Designing a minibinder against a polyketide cyclase

The target is a polyketide cyclase from Porphyromonas, or possibly one domain of it: MKTFSSPEFPIKLDIPAVHSFLTDLTKVEPLIAKFGGEKVQTLSASEGELKLKVKTLGEVGLKLIDVAPNCITYQGVSTPIPLRLRIELTEREGKNYGQLLVDADVPPFLVGMVRGRIEPNLTKLGEIFGNTDLSEYLK

The starting design is a minibinder of 79 residues: MDEEEKEEKIAELREDIDAARYFLKNKGGADPKDYRAAIYFFEVDLKEVSDSKDPELQKLVKKLRKLLNKLREKLKERQ

A model of the two together, with the target as the first chain:
Amino acid sequence: MKTFSSPEFPIKLDIPAVHSFLTDLTKVEPLIAKFGGEKVQTLSASEGELKLKVKTLGEVGLKLIDVAPNCITYQGVSTPIPLRLRIELTEREGKNYGQLLVDADVPPFLVGMVRGRIEPNLTKLGEIFGNTDLSEYLK
Amino acid sequence: MDEEEKEEKIAELREDIDAARYFLKNKGGADPKDYRAAIYFFEVDLKEVSDSKDPELQKLVKKLRKLLNKLREKLKERQ
């Protein structure tokens, strides 16, 4: 099991609002679609499950499986490599931060290729979360 | 496809070809799941350029497809 991560990013919402956003994937999908451009195509979205097609990764399904105060976990669905996406949330000095992590059962000889495809996407998504007024997506 | 995107795809296909050749030469990929994971990512890259008519890309596509066929045969032998 290998872990790939984004840099830590700031979160401008309080933690309860971030939970409301992240636990309803119909709210997350419009943000991803807006900033994903030609690299990302939404295949389906529901409250608990999001299916995308992402350049160099293929089809990526994510299903919400756990909600904890400081961590929200999604299970990869129909992915060629078993994986989970975690969003870790922390508060320091009155400010909120997040980090995206992927835990994947990657064959050792593919680790470099998989890292090169996953980490840039995690970094980009973290930048989007950190630079976007997420309250606009809470509807 | 612009020239920068084309160069990215060329580099990706060349990397895939090298990885596939290593896999076929290395006899040591004993686990069928490793073959399935590699084949999946190579197929993703092939699909992303399947509509291109660029001659350089098509040469690489043909090379990678031949290697994929060999990888699939090796996968069957290990199952």
């Amino acid at each position: 099991m290998k872990t790939f991560s984004s840099p830590e990013f700031p979160i401008k919402l309080d933690i309860p609002a971030v939970h409301s956003f992240l636990t309803d994937l119909t709210k997350v999908e419009p943000l991803i679609a807006k900033f994903g451009g030609e690299k990302v195509q939404t295949l389906s979205a529901s409250e608990g499950e999001l299916k995308l097609k992402v350049k160099t990764l293929g089809e990526v399904g994510l299903k919400l499986i756990d909600v904890a105060p400081n961590c929200i976990t999604y299970q990869g669905v129909s992915t060629p490599i078993p994986l989970r996406l975690r969003i870790e949330l922390t508060e320091r000095e009155g400010k909120n931060y997040g980090q995206l992590l992927v835990d994947a059962d990657v064959p050792p000889f593919l680790v470099g290729m998989v890292r090169g495809r996953i980490e840039p996407n995690l970094t980009k998504l973290g930048e989007i979360f950190g630079n976007t007024d997420l309250s606009e997506y809470l509807k | 496809m612009d020239e920068e995107e084309k160069e990215e795809k060329i580099a990706e296909l060349r990397e895939d070809i090298d990885a596939a050749r290593y896999f076929l030469k290395n006899k040591g990929g004993a686990d069928p799941k490793d073959y399935r994971a590699a084949i999946y990512f190579f197929e993703v890259d092939l699909k992303e350029v399947s509509d291109s008519k660029d001659p350089e890309l098509q040469k690489l596509v043909k090379k990678l497809r031949k290697l994929l066929n060999k990888l699939r045969e090796k996968l069957k032998e290990r199952q």

All structures and binding outcomes here are computed predictions, and none has been measured.

The binder is first changed by Lys33 to Gly and Asp34 to Gln, both in its second helix. What follows for predicted binding is a large impairment. Originally, Lys33 grazes target Asp105 and Asp34 rests against target Pro107. The variant cannot be placed reliably on the target, so there are no new contacts to read. Glycine may loosen the helix, but either mutation could be responsible. The starting sequence remains the working design.

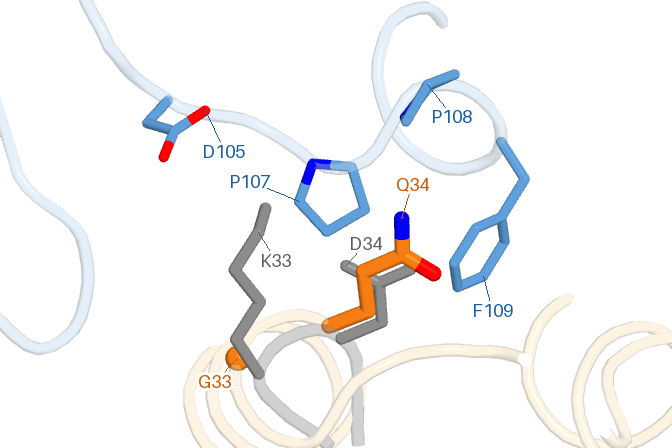
Binder Asp34 to Gln and Lys33 to Gly near target Asp105, Pro107 and Phe109, with old side chains in gray, new ones in orange and target residues in blue. Throughout, dashed lines are the polar contacts of just the one model drawn; the text goes by what most predictions agree on, which may be fewer bonds.

My read on Phe23 to Tyr, in the first helix, is a probable gain in affinity. Phenylalanine lies against target Phe109, while tyrosine keeps that contact and also reaches target Leu110. Binder Glu15 settles against target Met113 as well. The ring is retained and slightly extended, which plausibly covers this hydrophobic patch better. Tyr23 enters the working design.

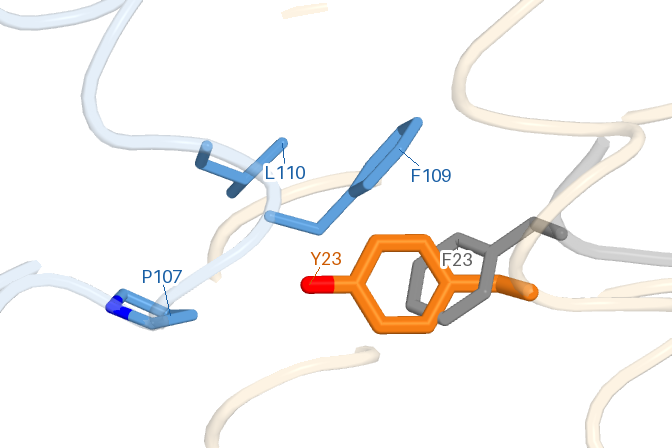
Binder Phe23 to Tyr beside target Pro107, Phe109 and Leu110.

The variant with Asp16 to Tyr, Lys33 to Asn and Glu48 to Ala is predicted to underperform the working design by a wide margin. In the working design, Asp16 forms a salt bridge with target Arg117, Lys33 forms one with target Asp105, and Glu48 touches target Lys55 while hydrogen bonding to the backbone of target Thr56. No dependable binding arrangement emerges for the variant. Removing three charged contacts at once may be too much, though we cannot apportion the blame.

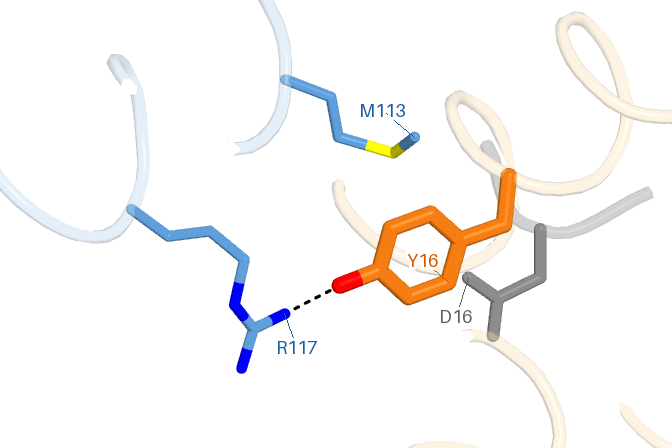
Binder Asp16 to Tyr near target Met113 and Arg117.

Bearing Glu5 to Leu and Asp45 to Gly, the binder is expected to bind much less strongly. Glu5, in the first helix, pairs with target Lys55, whereas leucine finds no lasting partner. Asp45, in the second helix, pairs with target Arg117, which glycine hardly reaches. Two salt bridges disappear, along with the contact between binder Tyr23 and target Leu110, and new packing elsewhere apparently fails to compensate.

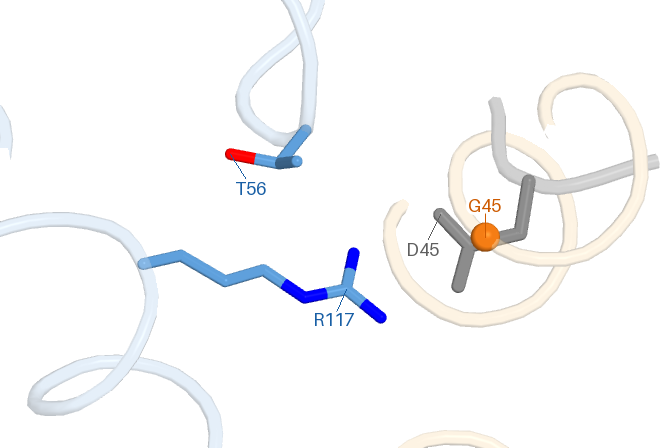
Binder Asp45 to Gly with target Thr56 and Arg117.

Applied to the first helix, Lys9 to Arg and Asp16 to Gln are predicted to be about neutral for binding. Lys9 only brushes target Thr56, and its replacement puts a positive charge near target Arg117. Gln16 gives up the salt bridge to that arginine and leans on target Met113. Meanwhile binder Glu12 picks up a bridge to Arg117, so one acid may be covering for another. Neither mutation is kept.

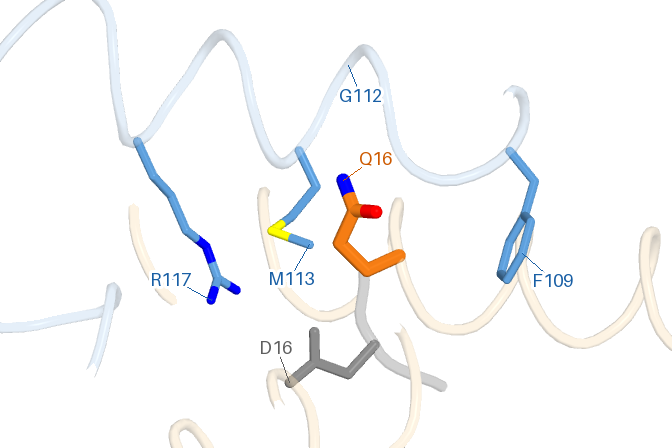
Binder Asp16 to Gln with target Phe109, Met113 and Arg117.

Next the second helix is changed by Tyr40 to Phe and Asp45 to Leu. The predicted result is impaired binding. Tyr40 hydrogen bonds to the backbone of target Leu57 and Glu59 and lies against target Gly58 and Pro80. Phenylalanine, lacking the hydroxyl, keeps only the Pro80 contact. Leu45 touches target Arg117 but cannot pair with its charge, and the binder shifts on the target. Either loss of polar contact could matter.

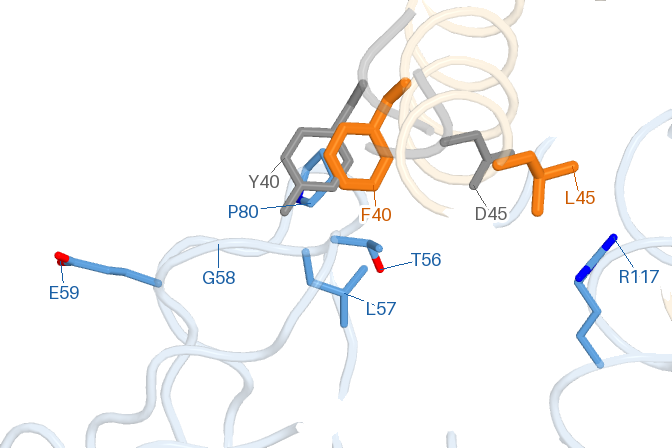
Binder Tyr40 to Phe and Asp45 to Leu with target Leu57, Glu59, Pro80 and Arg117.

I read Ala37 to Gly, in the second helix, as probably a large loss in affinity. The alanine methyl group sits against target Ile81, while glycine scarcely touches target Ile81 and Pro107. With these neighbors, removing the methyl may leave a gap, and glycine also tends to destabilize helices. The working design keeps its alanine.

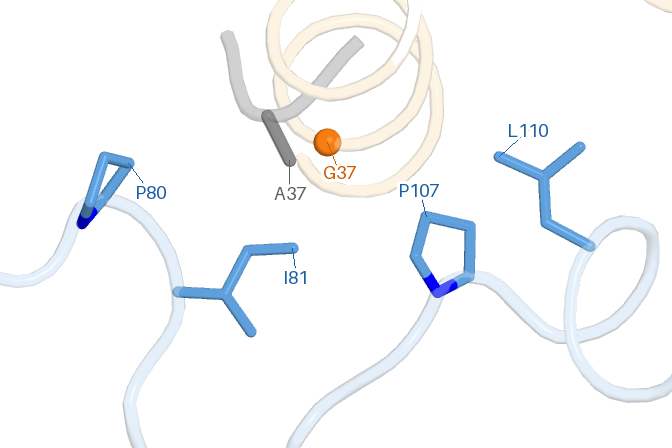
Binder Ala37 to Gly with target Pro80, Ile81, Pro107 and Leu110.

The variant carrying only Tyr40 to Phe is predicted to underperform the working design. The ring lies against target Leu57 and Pro80, but both hydrogen bonds to the target backbone are gone. The binder again shifts, and its Phe41, Val44 and Glu48 each lose a contact. This isolates one mutation from the earlier pair and suggests that the hydroxyl helps position the second helix.

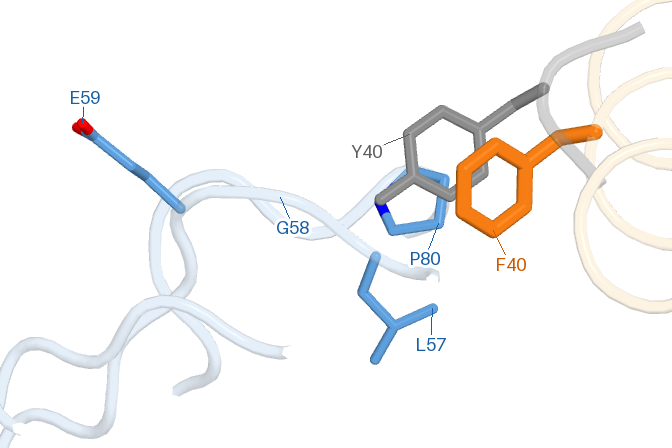
Binder Tyr40 to Phe beside target Leu57, Gly58, Glu59 and Pro80.

With Leu71 to Ile in its third helix, the binder is expected to bind less strongly. Neither side chain makes steady contact with the target, so direct contacts do not explain the result. Isoleucine branches closer to the backbone and may disturb the binder's own packing. Consistent with an indirect effect, binder Ala19 loses target Phe109 and binder Tyr23 loses target Leu110.

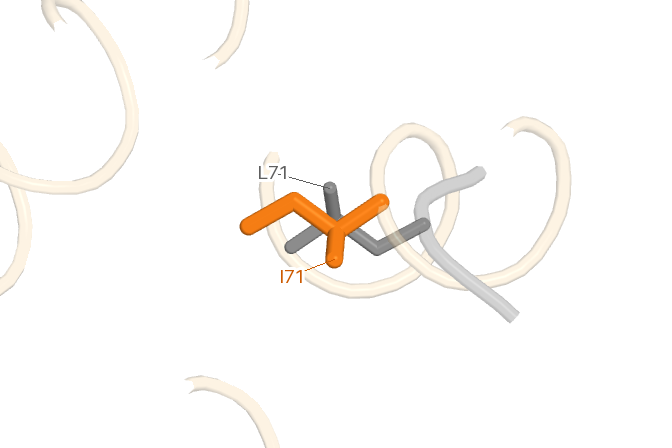
Binder Leu71 to Ile, with no target residue close enough to be drawn.

Applied together to the second helix, Ala37 to Gly, Phe41 to Ile and Glu48 to Ala are predicted to benefit binding. All three side chains shrink. Phe41 spans target Leu57, Pro80, Ile81, Met113 and Val114, whereas Ile41 packs only against Ile81. Gly37 and Ala48 hardly meet the target, and binder Tyr40 loses its backbone hydrogen bonds. In exchange, binder Glu12 gains packing and a backbone hydrogen bond with target Arg117, and binder Glu15 gains a salt bridge to it.

Perhaps a slimmer second helix lets the first engage better. Ala37 to Gly is predicted to be very costly alone, so its effect seems to depend on its neighbors. All three mutations are carried forward, with the credit undivided.

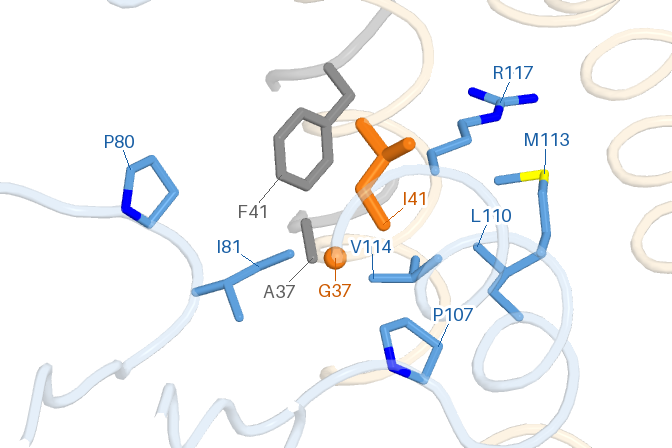
Binder Phe41 to Ile and Ala37 to Gly with target Ile81, Pro107, Met113 and Val114.

The first helix is now changed by Glu15 to Leu and Asp16 to Ala. What follows in the prediction is weaker binding. Both acids form salt bridges with target Arg117, and Glu15 also packs against target Met113. Their replacements only skim Met113. The likely cost is the loss of charge pairing with the arginine, with little hydrophobic contact in return.

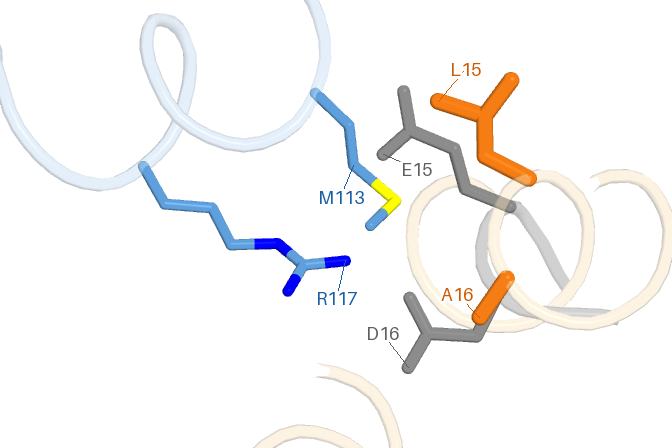
Binder Glu15 to Leu and Asp16 to Ala near target Met113 and Arg117.

My read on Ala19 to Lys with Lys47 to Arg is that affinity probably rises. In the first helix, Ala19 barely reaches target Phe109 and Leu110, while lysine lies across both and target Met113. Remember that lysine has a long hydrocarbon stem beneath its charge. In the second helix, Arg47 keeps the old packing against target Thr56 and adds a hydrogen bond to its backbone. Either could help, and both join the working design.

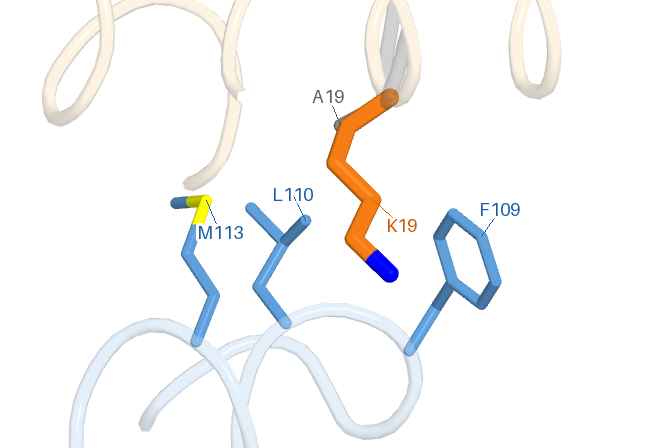
Binder Ala19 to Lys with target Phe109, Leu110 and Met113.

The variant with Tyr23 to Met, Gly37 to Met and Ala48 to Gln is predicted to fall short of the working design. Met23 keeps target Phe109 but loses target Leu110. Met37 reaches target Ile81, Val106, Pro107 and Leu110, far more than glycine does, and Gln48 makes fuller contact with target Thr56. However, binder Tyr40 and Ile41 both lose Ile81, and binder Asp51 loses its salt bridge to target Lys55. The added bulk may simply displace existing contacts.

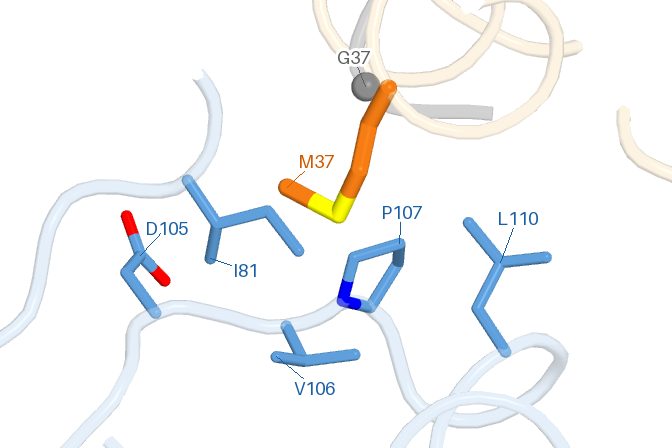
Binder Gly37 to Met with target Ile81, Val106, Pro107 and Leu110.

Bearing Tyr22 to Leu and Asp45 to Ser, the binder is expected to bind more strongly. Leu22, in the first helix, packs against target Phe109 as tyrosine does. Ser45 replaces a salt bridge to target Arg117 with a hydrogen bond. Binder Tyr40 regains its bond to the backbone of target Leu57, although binder Lys19 loses target Met113. With Glu15 and Asp16 already pairing with the arginine, a small neutral partner may suffice, and unlike glycine or leucine, serine offers a polar side chain. Both mutations are adopted, their separate effects unknown.

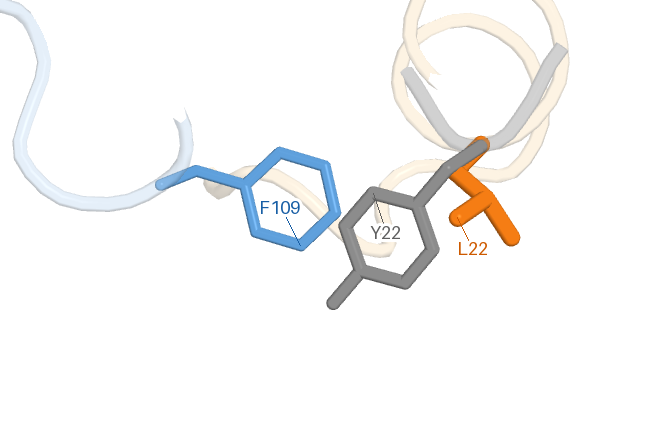
Binder Tyr22 to Leu beside target Phe109.

Applied to this working design, Asp16 to Glu and Leu22 to Gln are predicted to be highly detrimental. Glu16 preserves the salt bridge to target Arg117 and adds contact with target Met113, but polar Gln22 no longer holds target Phe109. Binder Glu12 also loses Arg117, and binder Glu15 loses Met113. The longer acid may unsettle its neighbors, or the lost hydrophobic contact may dominate.

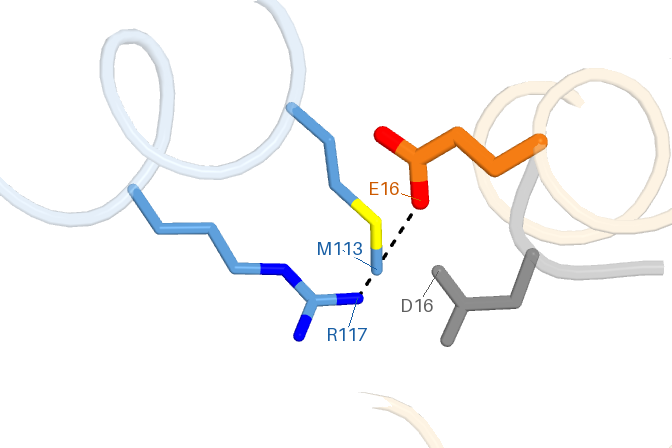
Binder Asp16 to Glu with target Met113 and Arg117.

The binder is changed by Glu15 to Asp and Asp34 to Pro. Predicted binding is severely impaired. The shorter Asp15 keeps neither the packing against target Met113 nor the bridge to target Arg117. Residue 34 moves from target Pro107 to target Phe109, and binder Lys19 loses target Phe109 and Leu110. Insufficient reach at 15 and proline's constraint on the second helix are both plausible causes.

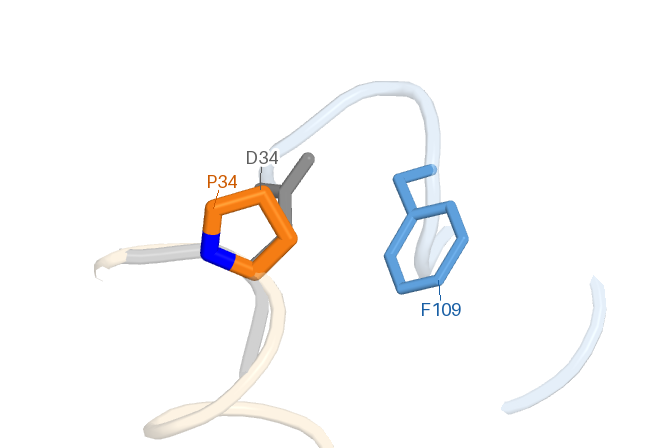
Binder Asp34 to Pro near target Phe109, with the old binder laid onto the new pose.

For Glu12 to Asp, in the first helix, my read is probably no real difference in affinity. Both residues pack against target Arg117 and share a backbone hydrogen bond with it, and aspartate adds a salt bridge. Another charged partner may offer little to an arginine already so well attended. The working design retains Glu12.

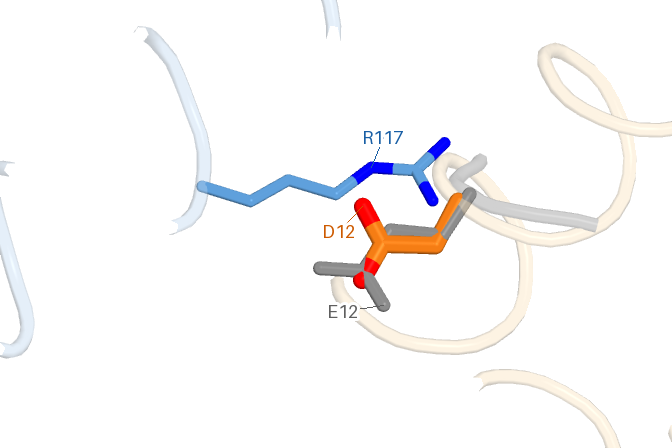
Binder Glu12 to Asp beside target Arg117.

The variant with Lys19 to Arg, Lys27 to Arg and Ile41 to Met is predicted to lag far behind the working design. Residue 19 still lies on target Phe109 and Leu110, and residue 27, in a loop, still only grazes Phe109. Met41 keeps target Ile81 and Pro107 and adds target Val106, Leu110 and Val114, while binder Tyr40 loses its hydrogen bond to target Leu57. Crowding at 41 is one possibility, but the contacts do not fully explain so large a drop.

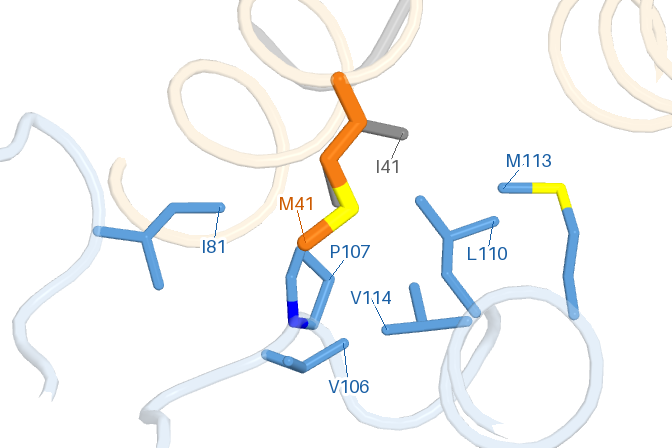
Binder Ile41 to Met with target Ile81, Val106, Pro107, Leu110 and Val114.

Bearing Asp16 to Glu, Arg47 to Ile and Ser50 to Ala, the binder is expected to bind far less strongly. Glu16 again keeps its bridge to target Arg117 and touches target Met113. Ile47 gives up target Thr56, instead packing against target Leu57 and making a backbone hydrogen bond with target Lys39. Ala50, in a loop, loses serine's faint contact with target Lys55. Binder Tyr40 and Ser45 also lose their hydrogen bonds, suggesting that the second helix is less well anchored. These mutations are not kept.

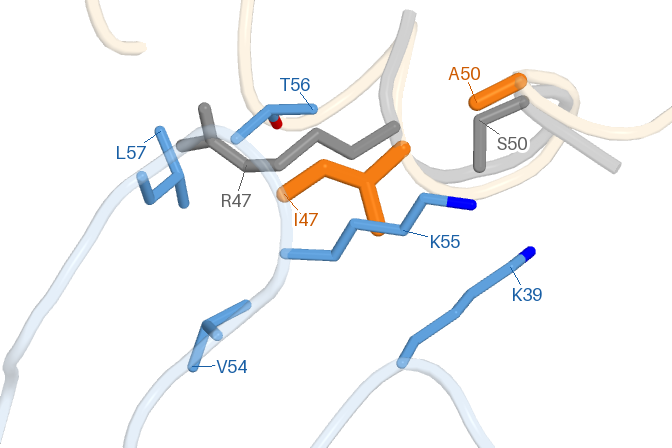
Binder Arg47 to Ile and Ser50 to Ala near target Lys39, Lys55, Thr56 and Leu57, with the old binder laid onto the new pose.

The best design overall is therefore the one completed by Tyr22 to Leu and Asp45 to Ser. It also carries Lys19, Tyr23, Gly37, Ile41, Arg47 and Ala48, has a confidently modelled interface, and is predicted to bind far better than the starting design.

Its sequence is: MDEEEKEEKIAELREDIDKARLYLKNKGGADPKDYRGAIYIFEVSLRAVSDSKDPELQKLVKKLRKLLNKLREKLKERQ

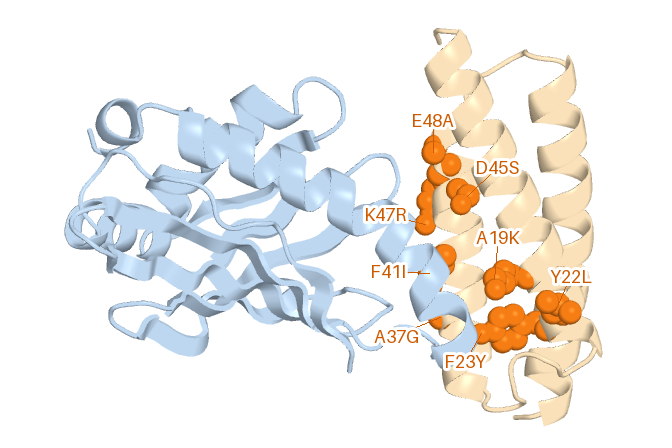
The whole final complex, with the target in pale blue, the binder in pale orange and side chains that differ from the start as orange spheres.

What does this target want from a binder? The predictions favor surrounding target Arg117 with polar partners: Glu or Asp at binder position 12, Glu at 15, Asp at 16 and Ser at 45. For target Phe109 and Leu110, they favor hydrocarbon surface, supplied by binder Lys19, Leu22, Tyr23 and Phe42. Against target Ile81 and Pro107, they favor the compact Ile41, adopted together with Gly37 and Ala48. The target backbone at Leu57 and Thr56 is best met by hydrogen bonds from binder Tyr40 and Arg47, with binder Val44 packing against Leu57. Salt bridges from binder Lys33 to target Asp105 and from binder Asp51 to target Lys55 complete the modelled interface.

The predictions argue against removing the Tyr40 hydroxyl, introducing Gly37 on its own while Phe41 and Glu48 remain, or replacing Leu71 with isoleucine. More tentatively, because these changes come in combinations, they disfavor stripping or resizing the acids at 15 and 16, replacing Asp34, putting glutamine at 22, and filling 37 or 41 with methionine. Throughout, they favor side chains that let both helices keep their contacts over those that merely touch more of the target.